User: The target is a MoaD/ThiS family protein from Brevundimonas.

Target sequence: MTQAATIKIVFFGRPADRFGGERMIDGPQGGLRMSDLRRRIAITADGGDILLDPAIRGAVDGVECDDDAWVSPGQEAAFFSIFSGG

Starting antibody Fv: VH: EVQLVESGGGLVQPGGSLRLSCAASGFTVSNYVIHWVRQAPGKGLEWVAATYAGSGEITYADSVKGRFTISADTSKNTAYLQMNSLRAEDTAVYYCARQAEGLLGSFDYWGQGTLVTVSS VL: DIQMTQSPSSLSASVGDRVTITCRASQSVHFVLAWYQQKPGKAPKLLIYSALQLHSGVPSRFSGSRSGTDFTLTISSLQPEDFATYYCQQSFSGTTFGQGTKVEIK

Predicted starting complex, target first:
């Protein structure tokens, strides 16, 4: 039986325009890679394909990271563009 | 060494115009978001405008929309703030600042500022 | 617009004191908050980014904390060079500064 846990995802910049400021996503209790998280949102959310744009950056707990970074339940993942329009 | 130097401030009458320059060195202006932030005498910081010249994206504070124009000239590695229809409440020191890479919307380098005085 | 409310507006302290400055956001800004130090006649200097992260070259006596929409900047043992005005900044949605907190010599 695979245990599931909830990961908080924060969006700002262009992703926030598409999804709003945050989502909760189910994932493995041991966590997952940022690349896997990006793909899950791209598949499950309306307009989620924006996260496949290489210009959309990631962070975990307020520290920018690449797609190889690990994210665990209880942490705050983020996807964002560097320019947040008005 | 990363550096930003503002120039072009001065005394101007209400309704007048002024163009500020933000000359950058140690980095390529078009690779970063450049911000203008102002500070009225004895007051706090107020964000004014931003441009990401690499993408052409621009945004303004509501208080300056329609009056101010932000731009950049990549060949001179310089950002500009064209200020038109100036008002007394625009009197401030104007800073330009670079949005930090990897520092999530924070500004890691600032110029020393240029004073704009709008007075009849 | 997201408003950032700092408190106190000013405080008096002695060298060696522990100083805490508070910034409250009018709505969630998550971790997208920075702290700046500004001395008279000088540009602001970045201290803390992403609410908790110490910027390179900033002394370890500076630290940040976050609880919901409440953020603090703490100076564990105030030094003579720390007398300045401090600003918080959110950049989650637009860019907004707090009104500032002046730290003065007692």
């Amino acid at each position: 039986m695979t245990q599931a846990a909830t990961i908080k995802i924060v969006f700002f910049g262009r992703p926030a325009d598409r999804f709003g400021g945050e989502r909760m996503i189910d994932g493995p209790q041991g966590g997952l890679r940022m690349s896997d998280l990006r793909r899950r949102i791209a598949i499950t959310a309306d307009g989620g394909d924006i996260l496949l744009d290489p210009a959309i950056r990631g962070a975990v707990d307020g520290v920018e990271c690449d797609d190889d970074a690990w994210v665990s339940p209880g942490q705050e993942a983020a996807f964002f563009s560097i320019f947040s329009g008005g | 060494e990363v550096q930003l130097v503002e120039s072009g401030g001065g005394l101007v009458q209400p309704g007048g115009s002024l163009r500020l320059s933000c000359a950058a060195s140690g980095f390529t202006v078009s690779n970063y978001v450049i911000h203008w932030v102002r500070q009225a005498p004895g007051k706090g910081l107020e964000w004014v405008a931003a441009t990401y010249a690499g993408s052409g994206e621009i945004t303004y504070a509501d208080s300056v929309k329609g009056r101010f124009t932000i731009s950049a000239d990549t060949s001179k590695n310089t950002a500009y703030l064209q200020m038109n229809s100036l008002r007394a409440e625009d009197t401030a020191v104007y800073y330009c600042a670079r949005q930090a890479e990897g520092l999530l919307g924070s500004f890691d380098y600032w110029g020393q500022g240029t004073l704009v005085t709008v007075s009849s | 617009d997201i408003q950032m409310t700092q408190s106190p507006s000013s405080l008096s302290a002695s060298v060696g004191d522990r100083v805490t400055i508070t910034c409250r956001a009018s709505q969630s800004v998550h971790f997208v908050l920075a702290w700046y130090q500004q001395k008279p006649g000088k540009a602001p200097k970045l201290l803390i980014y992403s609410a908790l992260q110490l910027h390179s070259g900033v002394p370890s006596r500076f630290s940040g904390s976050r609880s919901g929409t409440d953020f603090t900047l703490t100076i564990s043992s105030l030094q003579p060079e720390d007398f300045a005005t401090y600003y918080c900044q959110q950049s989650f949605s637009g860019t907004t500064f707090g009104q500032g907190t002046k730290v003065e010599i007692k």

All structures and outcomes here come from computational predictions rather than measurements.

Any binding penalty from light-chain F92Y/G94K, numbering each chain sequentially?

Advisor: None; it's a predicted bonus. Light-chain F92 rests against target V10 and F12, whereas Y92 keeps the F12 contact and hydrogen-bonds to the target's F11 backbone. Light-chain G94 only grazes target S84, but K94 forms a backbone-to-backbone hydrogen bond with it, and light-chain S91 also gains a bond there. Either substitution could be responsible, and both enter the parent sequence.

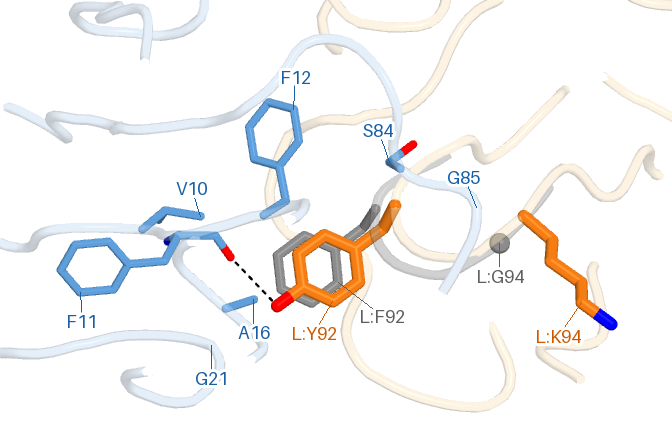
Light-chain F92Y/G94K near target F11, F12 and S84, with old side chains gray, new ones orange and target residues blue. In every panel, a dashed line is a polar contact in that particular model; some don't hold up in repeat predictions, and the text doesn't count them.

User: Does the heavy-chain S55R variant bind better or worse than the parent sequence?

Advisor: Neither; predicted binding is about the same. The serine has no stable target contact, and arginine adds only a positive charge near target R14, apparently at little cost. Serine stays.

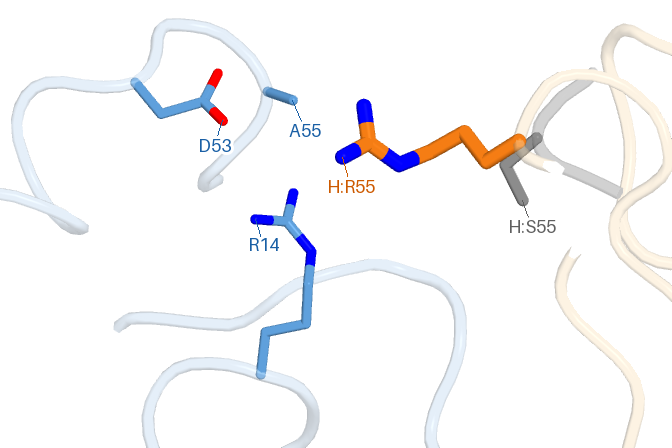
Heavy-chain S55R near target R14, D53 and A55.

User: Would you expect heavy-chain A50D with light-chain Y49L/S91E/S93T to help engage the target?

Advisor: No, it should greatly hinder engagement. In the parent sequence, heavy-chain A50 touches target F83 and the light-chain S91 backbone bonds to target S84, while light-chain Y49 and S93 are peripheral. A charge beside that aromatic ring may be costly, but the variant cannot be placed reliably, so its contacts offer no explanation.

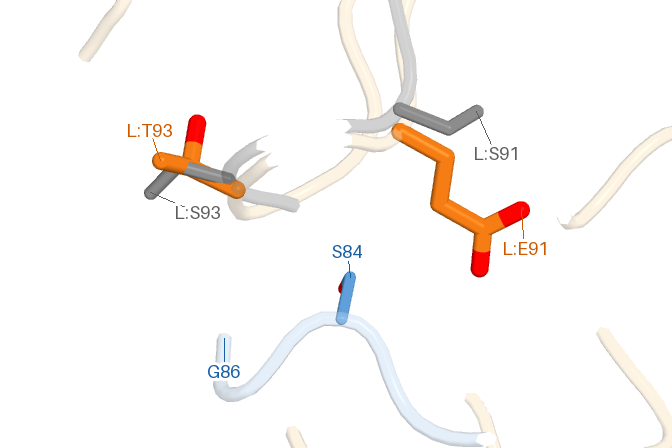
Light-chain S91E/S93T near target S84 and G86.

User: Evaluate the effect of light-chain F31W on affinity.

Advisor: Predicted affinity decreases. In CDR-L1, phenylalanine lies against target F12, G62, E76 and A78. Tryptophan keeps these and reaches target D61, but heavy-chain L104 loses its contact with target G62. The larger ring may disturb neighboring packing, and phenylalanine stays.

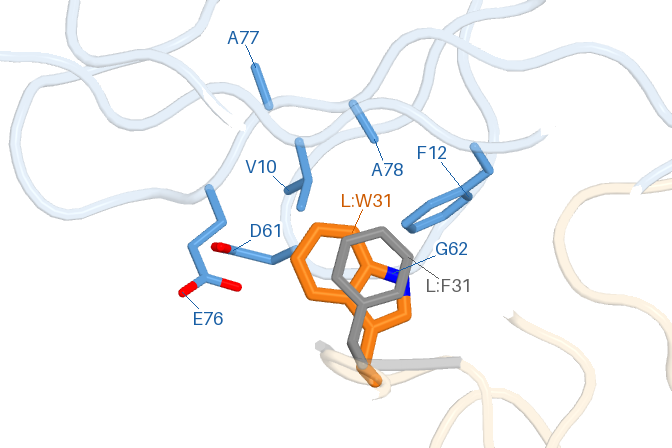
Light-chain F31W among target F12, D61, G62, E76 and A78.

User: Any penalty from heavy-chain N31K/Y52R with light-chain F31Y/S50I?

Advisor: Yes, a large predicted penalty. Heavy-chain N31 has no lasting contact, but heavy-chain Y52 covers target I82 and F83, light-chain F31 meets target F12 and A78, and light-chain S50 bonds to the target's G62 backbone. Isoleucine lacks serine's hydroxyl, and arginine puts charge by a hydrophobic patch, but without a dependable modelled complex the cause is uncertain.

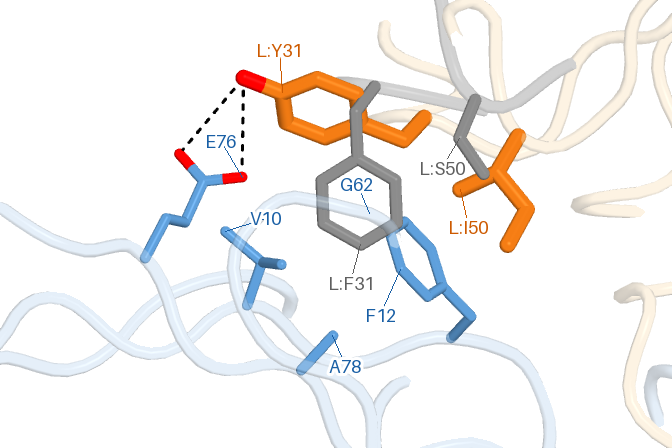
Light-chain F31Y/S50I near target F12, G62 and A78.

User: I'm considering ordering heavy-chain Y52L/G102M with light-chain F31H/Y92F. Does it bind better or worse?

Advisor: Worse; predicted binding drops sharply. Heavy-chain L52 still contacts target I82 and F83, but heavy-chain M102 trades glycine's backbone hydrogen bond to target E64 for packing. Light-chain H31 bonds to target E76 while losing target F12 and A78, and light-chain F92 gives up the bond to target F11. Any of these losses could contribute.

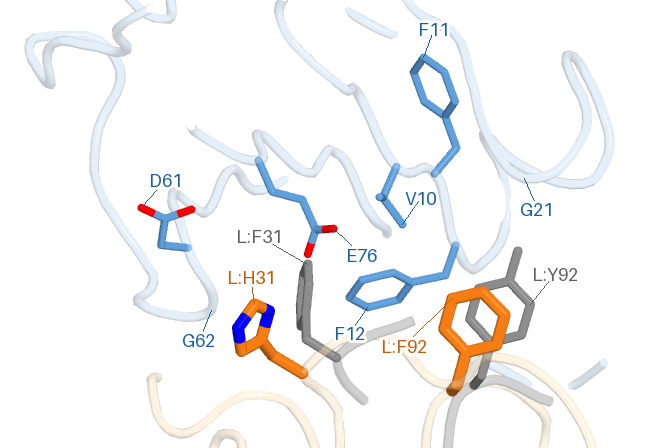
Light-chain F31H/Y92F near target F11, F12, G62 and E76.

User: Would you expect light-chain Q53Y to help?

Advisor: Yes, it should help. In CDR-L2, glutamine touches only target V63. Tyrosine spreads across target D61, G62 and V63 and hydrogen-bonds to the D61 backbone, suggesting that a ring with a polar tip suits this loop. It joins the parent sequence.

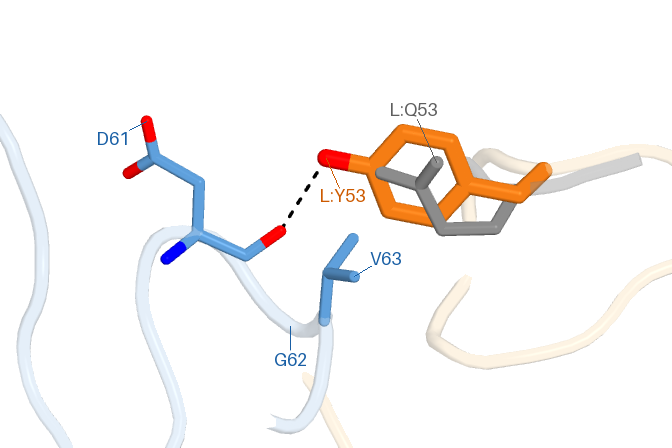
Light-chain Q53Y beside target D61, G62 and V63.

User: Evaluate the effect of light-chain Y53F on affinity.

Advisor: Modelled affinity decreases. The ring still meets target G62 and V63, but both the hydrogen bond and the packing with target D61 disappear. Since only the hydroxyl is removed, it probably anchors the ring there. Tyrosine stays.

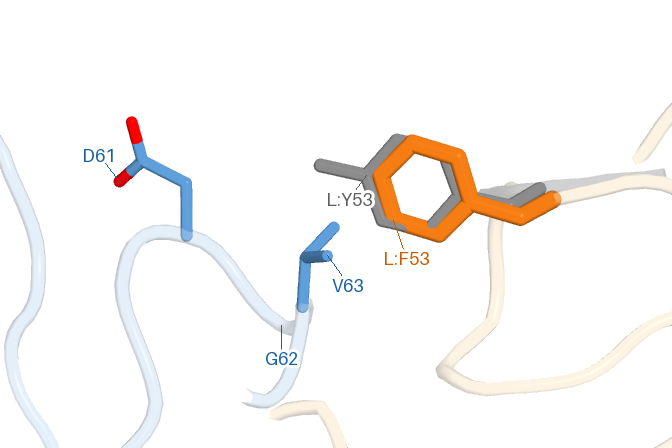
Light-chain Y53F beside target D61, G62 and V63.

User: Any penalty from heavy-chain I58Y/T59R with light-chain F31Y/Y53L?

Advisor: Yes, a large one is predicted. Heavy-chain position 58 remains marginal, and heavy-chain R59 keeps target F83 but loses G85. Light-chain Y31 contacts target E76 instead of V10, F12, G62 and A78, while light-chain L53 merely brushes the loop that tyrosine holds. Light-chain H30 also loses target E22, and light-chain K94 its bond to target S84. The damage appears widely spread.

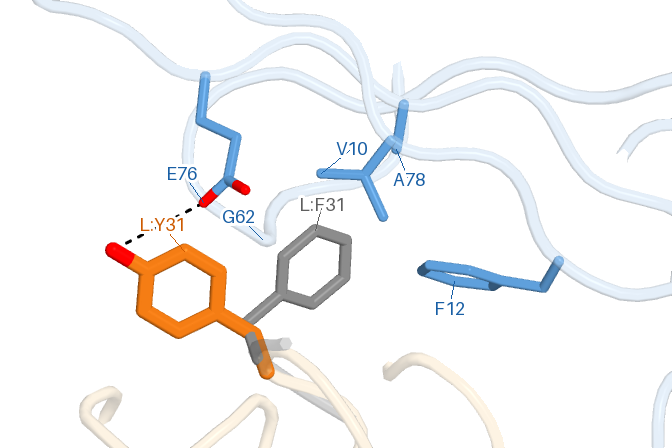
Light-chain F31Y among target V10, F12, G62, E76 and A78.

User: Would light-chain H30Y/Y49M/S91E/S93Y bind better or worse than the parent sequence?

Advisor: Much worse, by prediction. Light-chain Y30 retains histidine's contacts with target V10 and E22, adding target K8 and a hydrogen bond to E22. Light-chain E91 adds a bond to target S84, while light-chain positions 49 and 93 contribute little before or after. Heavy-chain L104 shifts from target G62 to F12. These contacts don't explain the drop, though partly burying glutamate could be costly.

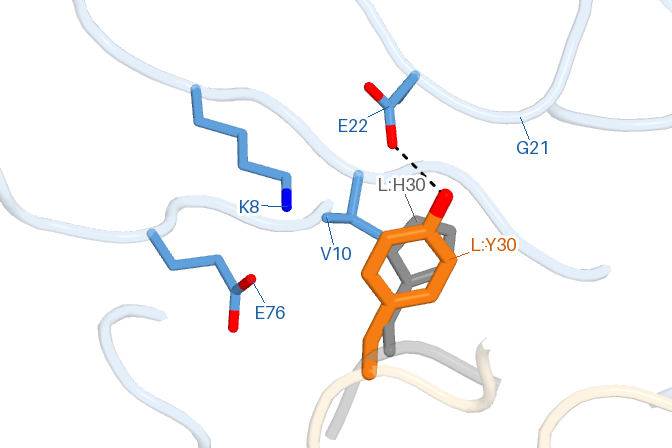
Light-chain H30Y near target K8, V10 and E22.

User: Should heavy-chain V33T/Y52R/E57L/L104I help engagement?

Advisor: No, it is expected to hinder it severely. Heavy-chain L57 keeps target F83, and heavy-chain I104 adds target F12 and E64. However, heavy-chain T33 and R52 give up the packing around target I82 and F83, with R52 approaching the like-charged target R57. Heavy-chain T59 and Q99 lose their hold on that segment too. Uncovering the hydrophobic pair plausibly outweighs any gain.

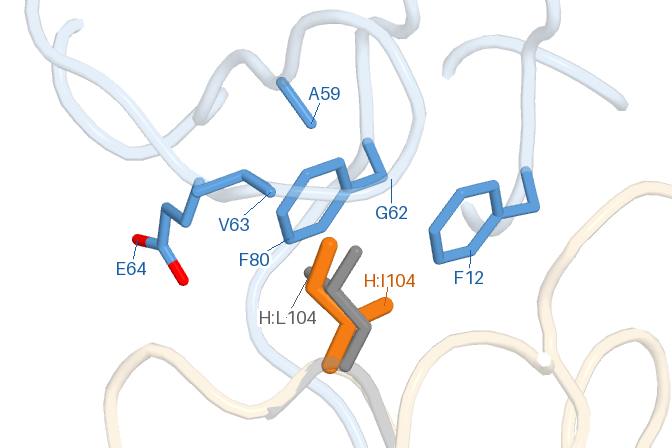
Heavy-chain L104I among target F12, G62, E64 and F80.

User: Evaluate heavy-chain L104F with light-chain Y49W/S50G/Y92R.

Advisor: Computed affinity falls steeply. The variant enlarges heavy-chain L104, which fits against target G62 and F80, and the peripheral light-chain Y49. It also removes the light-chain S50 and Y92 hydroxyls that bond to the target backbone at G62 and F11. No trustworthy arrangement emerges, so crowding and lost bonds are only possibilities.

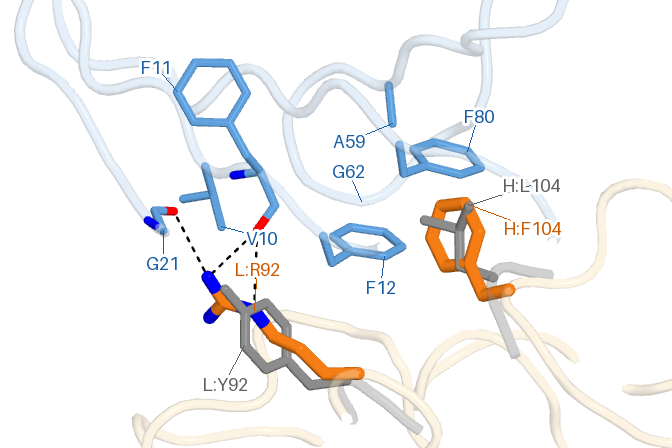
Light-chain Y92R and heavy-chain L104F near target F11, F12, G62 and F80.

User: Any penalty from heavy-chain S55R/E101D/L104I with light-chain S91A?

Advisor: None; predicted binding improves. Heavy-chain I104 keeps leucine's contacts with target G62 and F80 and adds target F12 and E64. Heavy-chain D101 preserves the salt bridge to target R57, although it sits near target E64, and heavy-chain R55 again approaches target R14. Light-chain A91 retains the backbone bond to target S84, which needs no hydroxyl. Isoleucine's broader packing may help, but its effect isn't isolated. All four enter the parent sequence.

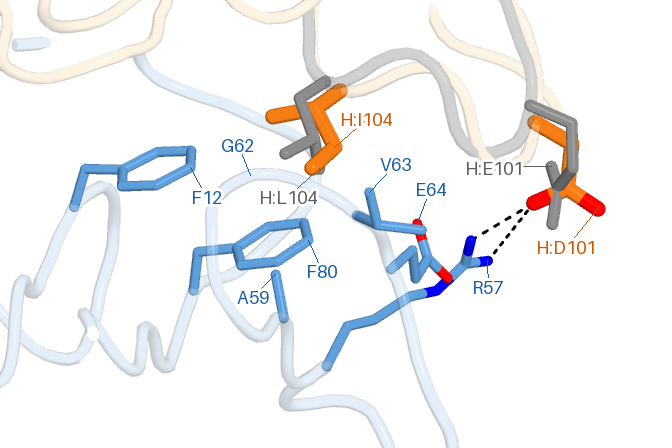
Heavy-chain E101D/L104I near target F12, R57, E64 and F80.

User: If I order light-chain K94S, should I expect better or worse binding?

Advisor: Neither; it's predicted to be about the same. Serine only skims target S84 and G86, and the backbone bonds from light-chain positions 91 and 94 to target S84 vanish. Those bonds seem dispensable here, though the parent sequence keeps lysine.

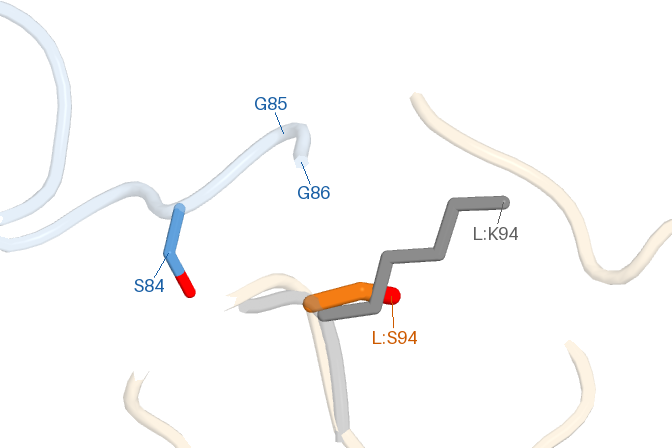
Light-chain K94S beside target S84, G85 and G86.

User: Would you expect heavy-chain I58T/I104L to help?

Advisor: No, it should hinder engagement. Heavy-chain position 58 hardly reaches target F83 either way. Heavy-chain L104 keeps target F12, G62 and F80 but exchanges E64 for A59. Light-chain F31 gains target E76, while light-chain A91 and K94 lose their bonds to target S84. Losing those bonds is tolerated in light-chain K94S, so isoleucine's shape may matter more, though heavy-chain I58T could also contribute. Neither substitution is kept.

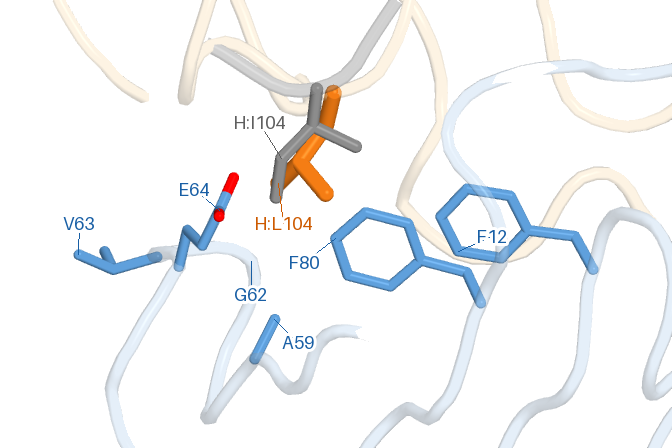
Heavy-chain I104L among target F12, A59, E64 and F80.

User: Which design comes out best, and what does this target want from a binder?

Advisor: The best carries heavy-chain S55R/E101D/L104I and light-chain Q53Y/S91A/F92Y/G94K. Its interface is confidently modelled, and its predicted binding is far better than the starting design's.

Final sequence: VH: EVQLVESGGGLVQPGGSLRLSCAASGFTVSNYVIHWVRQAPGKGLEWVAATYAGRGEITYADSVKGRFTISADTSKNTAYLQMNSLRAEDTAVYYCARQADGLIGSFDYWGQGTLVTVSS VL: DIQMTQSPSSLSASVGDRVTITCRASQSVHFVLAWYQQKPGKAPKLLIYSALYLHSGVPSRFSGSRSGTDFTLTISSLQPEDFATYYCQQAYSKTTFGQGTKVEIK

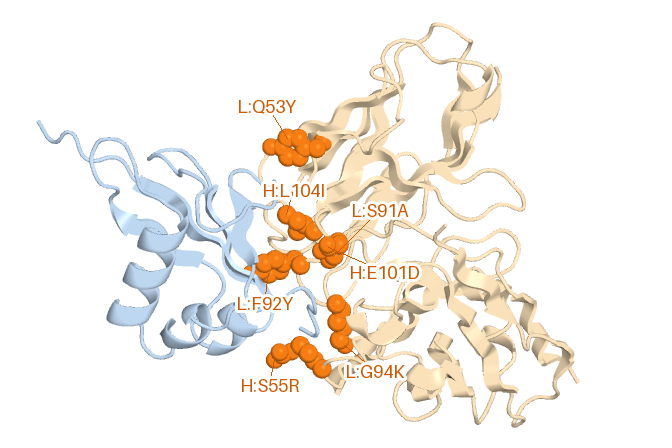
The final complex, with the target pale blue, the binder pale orange and side chains that differ from the start as orange spheres.

The predictions favor tyrosines that both pack and bond to the target backbone: light-chain Y53 at target D61 and, less directly supported, light-chain Y92 at target F11 and F12. They favor phenylalanine over tryptophan at light-chain 31, and a branched aliphatic residue, probably isoleucine, at heavy-chain 104 against target F12 and F80. The best design also keeps hydrophobic heavy-chain V33 and Y52 over target I82 and F83, polar heavy-chain Q99 and light-chain S50 on the target backbone, and salt bridges from heavy-chain D101 to target R57 and light-chain R66 to target E76.

The predictions disfavor removing the light-chain Y53 hydroxyl. Arginine at heavy-chain 52, glutamate at light-chain 91, and tyrosine or histidine at light-chain 31 also look worth avoiding, although each appears only alongside other substitutions. Extra contacts alone do not ensure better predicted binding.